Target, an Imm7 family immunity protein from Burkholderiales: MILSVGWCVLRSSRIAYAHTSAEDARLMDEAIAEADARLWVSFREWMASNSSPLLLWTLHEQHNNHQGMLQVYLSRNHRGSPFWDMLGWIAEHGPSSYGLFYVNDDEESDSSGNVFRVHRIMSGRVDEMPDPFFGPIVPNLESEHPYNRDIPGGSLDAT

Starting binder, an 85-residue minibinder: SREQEASDGMIRKLRALLEKIVERHAAAGPGQERKRIQLLQQVVDLLEWAAAQVKDNPELYREAMALADRARGLIAESEERLRRS

Predicted complex (target, then binder):
């Protein structure tokens, strides 16, 4: 089962600080706002069709900042969850978006179930990398992870 | 389709903006290069996003990507000038 928490900035373009005329600023802001609004509508529609009750999310549209702040929490769910599809959708449809998602999958082999993995969305890609901060969940965060309690003894004996 | 019409409109707006940036680029001194690179990168991002919306319309797709390629060429020129300065 997968546990995740993360955030993402959904956007249609990188932020430019560099316009030097009021007319250029207005024209660029209009184009960004239109593209962002269409991206955010598309994301909400995709989520309405593809999400599940265990994938909790909010999207705060900050039109003046050209940022859609997505916050995500995935309660323990099956591996075929819409969570992975959501990461792929964001990378494909909003390639200027960026975000970090901490994931623990307790069904991974060996030590992988006892760590977080970071999934980074950036530049139209989803890249998986080790978490450099917490290390092993047991013992660094938990003395006995409640999820792991059910697997080592029970799983081997219950076959 | 409505999506294609909206994207066509955006491509036209971005073309006009790109032409204005080109005019100012020719007149502005080298100290503005970083600001122009950032603005051009945003133009590229929006053109590529718009092209993705119209990938089933080859004429609009090619137009958007050609404009994005033009903007990328201008970015490369500005980056070269910064390296020499």
């Amino acid at each position: 089962m997968i546990l995740s928490v993360g955030w993402c900035v959904l956007r249609s373009s990188r932020i430019a600080y560099a316009h030097t005329s009021a007319e250029d600023a207005r024209l660029m802001d209009e184009a960004i706002a239109e593209a962002d609004a269409r991206l955010w509508v598309s994301f909400r529609e995709w989520m309405a069709s593809n999400s599940s009750p265990l994938l909790l999310w909010t999207l705060h549209e900050q039109h003046n900042n050209h940022q859609g702040m997505l916050q995500v929490y995935l309660s323990r769910n099956h591996r075929g969850s819409p969570f992975w599809d959501m990461l792929g959708w964001i990378a494909e449809h909003g390639p200027s978006s960026y975000g970090l998602f901490y994931v623990n999958d307790d069904e991974e082999s060996d030590s992988s179930g006892n760590v977080f993995r970071v999934h980074r969305i950036m530049s139209g890609r989803v890249d998986e990398m080790p978490d450099p901060f917490f290390g092993p969940i047991v013992p660094n965060l938990e003395s006995e992870h409640p999820y792991n309690r059910d697997i080592p003894g029970g799983s081997l004996d219950a076959t | 389709s409505r999506e294609q019409e909206a994207s066509d409109g955006m491509i036209r707006k971005l073309r006009a903006l790109l032409e204005k940036i080109v005019e100012r680029h020719a007149a502005a001194g080298p100290g503005q290069e970083r600001k122009r690179i950032q603005l051009l990168q945003q133009v590229v991002d929006l053109l590529e996003w718009a092209a993705a919306q119209v990938k089933d319309n080859p004429e609009l797709y090619r137009e958007a990507m050609a404009l994005a390629d033009r903007a990328r060429g201008l970015i490369a020129e500005s980056e070269e000038r910064l390296r020499r300065s």

The site on the target combined a loop, running from S12 to S21, with a helical face. That face offered nonpolar side chains (L27, M28, A31, I32, A35) flanked by charged ones (D24, E30, E34, R38), with H93 nearby. The starting binder met it with two helices. Helix 1 lay along the helical face and formed salt bridges with the target's D24, E34 and R38, while helix 2 reached both the loop and the nonpolar patch. All structures and binding effects described here came from computational prediction, and none was measured.

## Mutant 1: L14Y

The short version for L14Y: likely worse binding than the starting design. On helix 1, L14 had only brushed the target's A31, and the tyrosine brushed A31 and A35. Elsewhere, binder E3 lost its salt bridge to target R38, while binder Q53 gained a hydrogen bond to the backbone of target H93. The larger ring may have unsettled its neighbors without finding a pocket of its own. Leucine stayed.

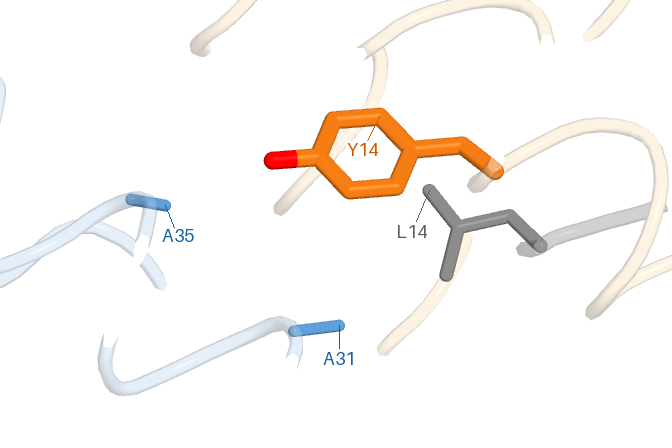
L14Y near target A31 and A35, with the old side chain in gray, the new one in orange and target residues in blue. In every panel, a dashed line is a polar contact in that particular model; the description keeps to bonds found in a majority of the models.

## Mutant 2: L46Q

What L46Q did, basically, was reduce predicted binding sharply. L46, on helix 2, had rested against the target's S12, S13, A31 and I32. With glutamine, the complex could not be modelled reliably, so there were no new contacts to read. A polar amide was probably costly to bury beside those nonpolar side chains, and the edit was dropped.

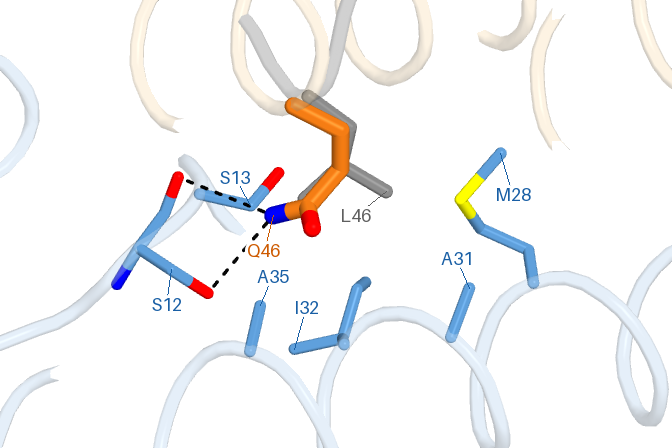
L46Q with target S12, S13, M28, A31, I32 and A35.

## Mutant 3: L46I

L46I was evaluated for its effect on binding, and the predicted call was favorable. Isoleucine kept leucine's contacts with target S12, S13 and I32, and traded A31 for M28. Binder L14 also reached target M28, and binder Q38 reached target A16. Branching closer to the backbone apparently suited this patch while preserving the side chain's size and hydrophobicity. This mutant became the best design so far.

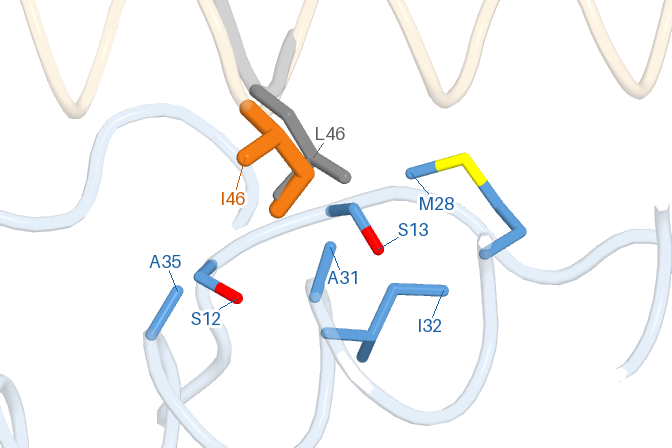
L46I with target S12, S13, M28, A31, I32 and A35.

## Mutant 4: R24K

For the R24K mutant, modelled binding was much weaker than that of the best design so far. The binder's R24, on helix 1, had formed a salt bridge with the target's D24. Lysine kept the positive charge but merely grazed target S21 and D24. The pairing seemed to depend on arginine's longer reach and its guanidinium group, which can meet a carboxylate edge to edge. Arginine was retained.

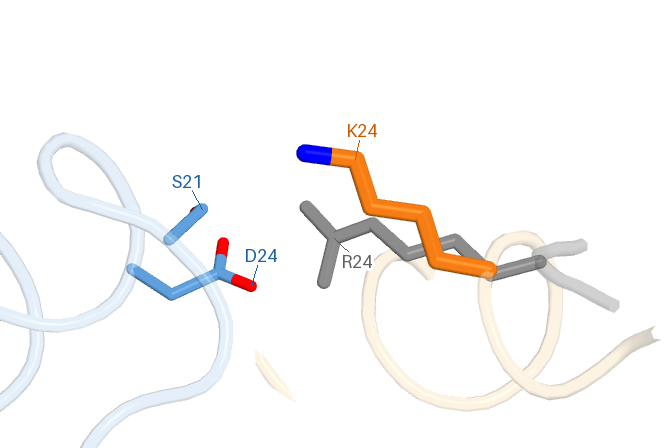
R24K with target S21 and D24.

## Mutant 5: K35M

The K35M mutant was predicted to bind far less strongly than the best design so far. K35, on helix 2, had lain against A18 and H19 of the target loop. Methionine kept those contacts and added T20, so the local packing did not explain the decline. Removing the charge may have mattered, as may the loss of binder L14's contact with target M28 and binder Q38's with target A16. The edit was discarded.

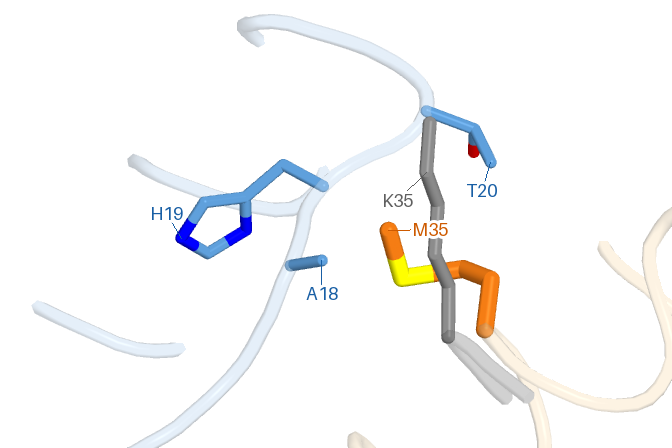
K35M with target A18, H19 and T20, the old binder laid onto the new pose.

## Mutant 6: K35R

The short version for K35R: likely much worse binding. Where lysine had met target A18 and H19, arginine gave no trustworthy arrangement of the complex. Positive charge alone was evidently insufficient. Together with the methionine result, this suggested that the position favored lysine's particular combination of a slender chain and a compact charged tip, so K35 stayed.

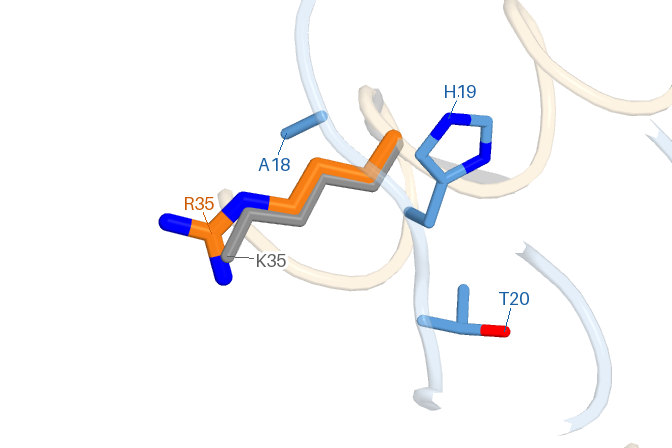
K35R with target A18, H19 and T20.

## Mutant 7: V43T

What V43T did was lower the expected binding. Valine and threonine have similar shapes, and at this helix 2 position each made only slight contact with target M28. However, binder L14 and I46 both lost their packing against that methionine. A hydroxyl at the edge of the nonpolar cluster may have loosened it. Valine was kept.

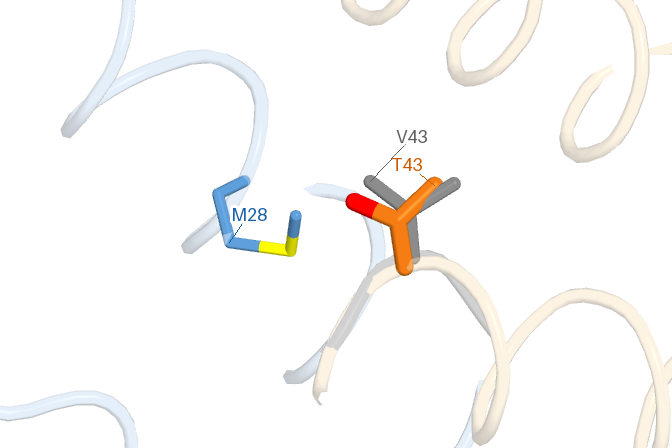
V43T beside target M28.

## Mutant 8: Q42W

Q42W was evaluated next, and the computed call was strongly unfavorable. Q42, on helix 2, had hydrogen-bonded to the backbone of target R14 while lying against target A16 and M28. No dependable pose emerged with tryptophan. Its rigid rings were probably too bulky for the space between the target's loop and helix, and unlikely to reproduce the amide's hydrogen bond. The edit was set aside.

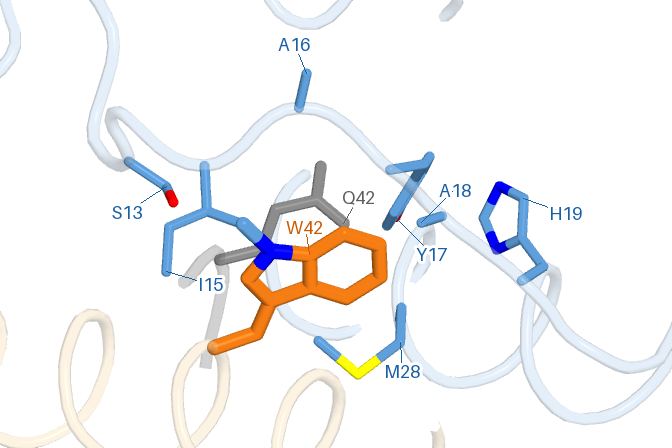
Q42W with target S13, I15, A16, Y17, A18, H19 and M28.

## Mutant 9: W49L

Predicted binding for the W49L mutant was far weaker than that of the best design so far. On helix 2, W49 had spread across target A35, R38 and L39 and hydrogen-bonded to the backbone of target H93. Leucine made only glancing contact with target S12, A35 and H93. It has neither the indole's broad surface nor its NH donor, and losing both plausibly accounted for the drop. Tryptophan remained.

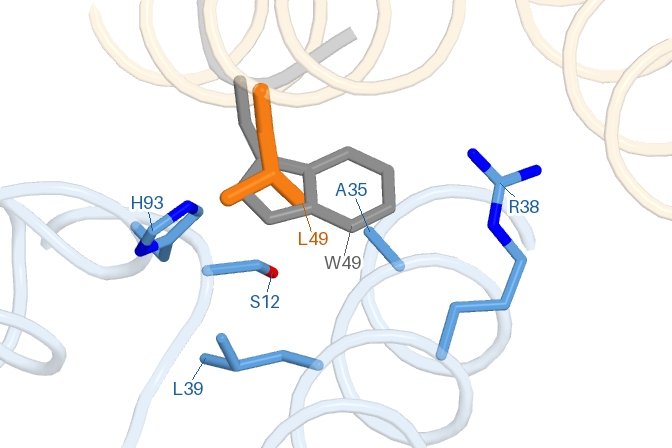
W49L with target S12, A35, R38, L39 and H93.

## Mutant 10: S7R

The S7R mutant was expected to bind more strongly than the best design so far. S7, on helix 1, had hydrogen-bonded to target R38, whereas the new arginine only skimmed that residue, so the direct contacts did not explain the gain. Nearby, binder M10 moved from target E34 and A35 to R38, and binder K13 formed a salt bridge with target E30. The benefit may have come from this rearrangement. S7R was carried forward alongside L46I.

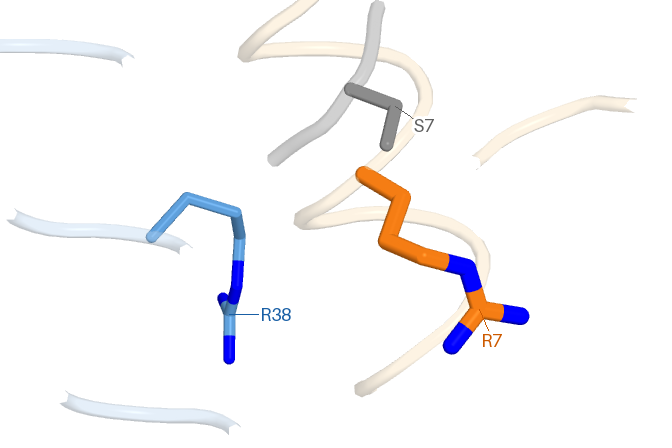
S7R beside target R38, the old binder laid onto the new pose.

## Mutant 11: M10D

The short version for M10D: likely better binding. M10, on helix 1, had simply leaned against target R38. Aspartate kept that contact and added a salt bridge, which apparently outweighed its closeness to the like-charged target E34. Binder R7 also settled against R38, and farther along, binder H25 met target D24 and binder Q32 hydrogen-bonded to the backbone of target T20. The best design so far now carried S7R/M10D/L46I.

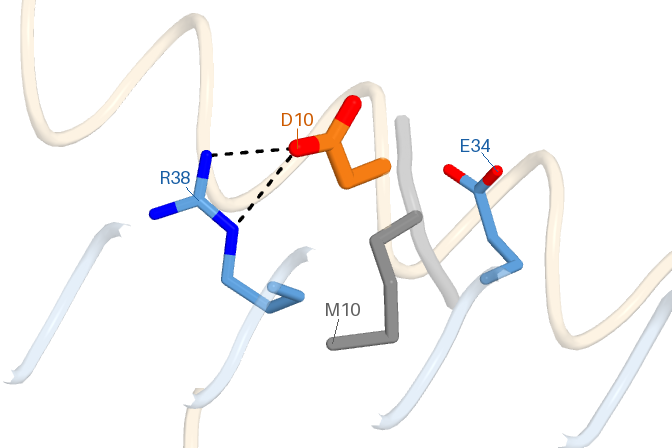
M10D with target E34 and R38.

## Mutant 12: D10Q

What D10Q did, in the prediction, was cut binding heavily. Glutamine gave up the salt bridge to target R38 and instead hydrogen-bonded to the backbone of target A31. The binder shifted on the target, and its R7 left R38 to pair with target E34. Both neutral residues seen at position 10 had fared worse than aspartate, suggesting that the short acidic side chain helped hold helix 1 in place. D10 stayed.

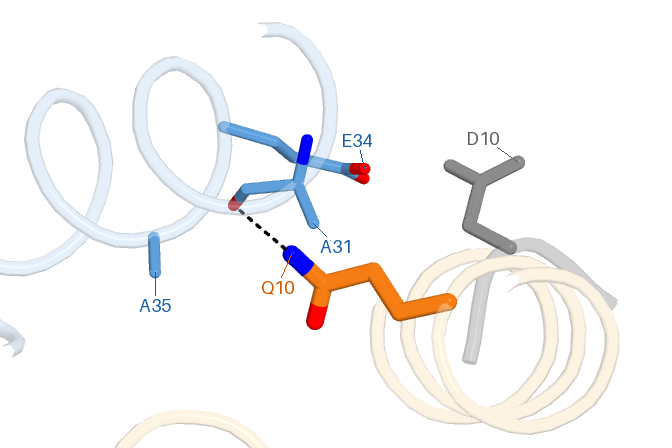
D10Q with target A31, E34 and A35, the old binder laid onto the new pose.

## Mutant 13: Q42V

Q42V was evaluated for its effect on binding, and the modelled call was strongly unfavorable. Glutamine had been touching target Y17 and M28 and hydrogen-bonding to the backbone of target R14. Valine packed against target I15, M28 and I32 but could not make that bond, and binder Q32 also lost its bond to target T20. With both a larger and a smaller hydrophobic residue faring poorly, the amide's hold on the loop looked important. Q42 was retained.

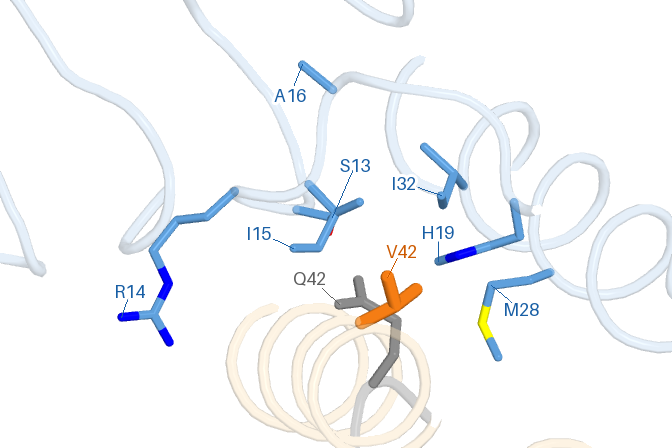
Q42V with target S13, R14, I15, A16, H19, M28 and I32.

## Mutant 14: A6E

For the A6E mutant, computed binding was much weaker than that of the best design so far. A6, on helix 1, had been in faint contact with target R38. Although a glutamate might in principle pair with that arginine, the prediction yielded no reliable complex, leaving the cause uncertain. Crowding was one possibility, and excess negative charge beside binder E3 and D10 was another. Alanine stayed.

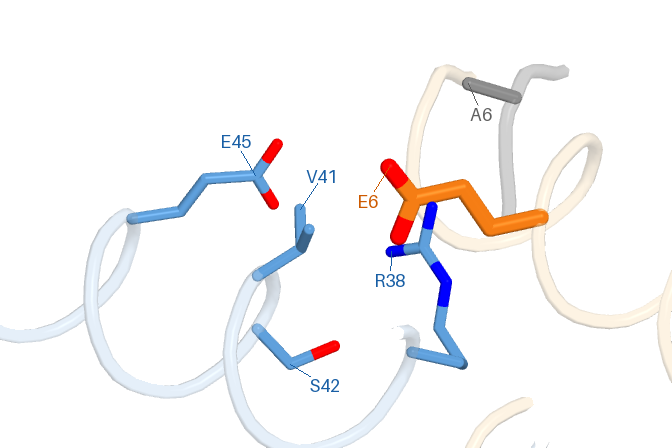
A6E with target R38, V41, S42 and E45, the mutant laid onto the earlier design's pose.

## Mutant 15: I46V

The I46V mutant was predicted to bind far less strongly than the best design so far. By this stage, I46 was lightly touching target S13, M28, I32 and A35. Valine, one carbon smaller, pressed against M28 alone. More distant contacts also disappeared, including binder H25 with target D24 and binder Q32 with target T20. Isoleucine's extra bulk probably helped seat helix 2, and the edit was not kept.

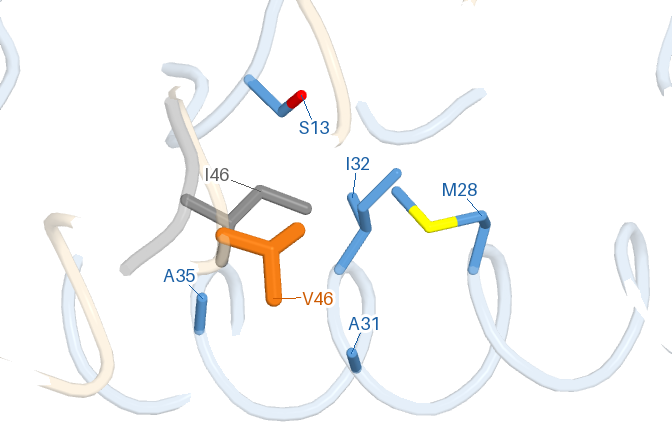
I46V with target S13, M28, A31, I32 and A35.

## The best design and what the target wanted

The best design overall was mutant 11, carrying S7R/M10D/L46I. It had a confidently modelled interface and was predicted to bind far better than the start.

Final binder: SREQEARDGDIRKLRALLEKIVERHAAAGPGQERKRIQLLQQVVDILEWAAAQVKDNPELYREAMALADRARGLIAESEERLRRS

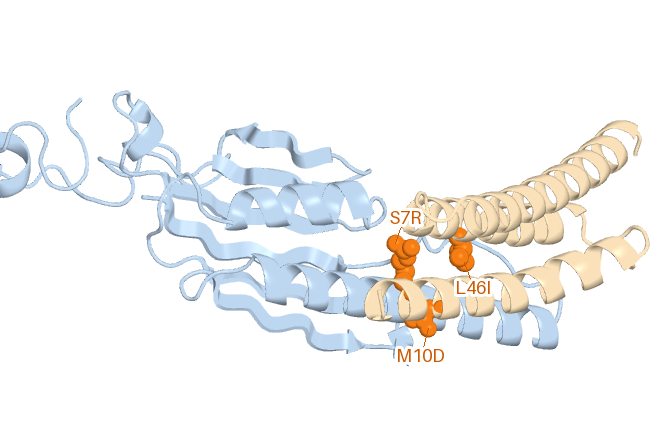
The whole final complex, with the target in pale blue, the binder in pale orange and the side chains that differ from the start as orange spheres.

On binder helix 1, the predictions favored aspartate at position 10 to pair with target R38, and arginine at 24 to pair with target D24. Arginine at 7 was preferred to serine, for less clear reasons. Between these charged sites, binder L14, L17, L18 and I21 covered the target's nonpolar face.

On helix 2, the predictions favored tryptophan at 49 for broad packing and a hydrogen bond to the backbone of target H93, and glutamine at 42 for a bond to the backbone of target R14. Position 46 did best with isoleucine beside target M28 and I32, and position 35 with lysine against the loop. Binder D45 formed a salt bridge with target R14, though it was never varied.

The predictions argued against polar side chains at binder positions 43 and 46, larger ones at 6, 14 and 42, smaller ones at 42, 46 and 49, and a neutral residue at 10. Even swaps between lysine and arginine were disfavored at 24 and 35, where shape appeared to matter as well as charge.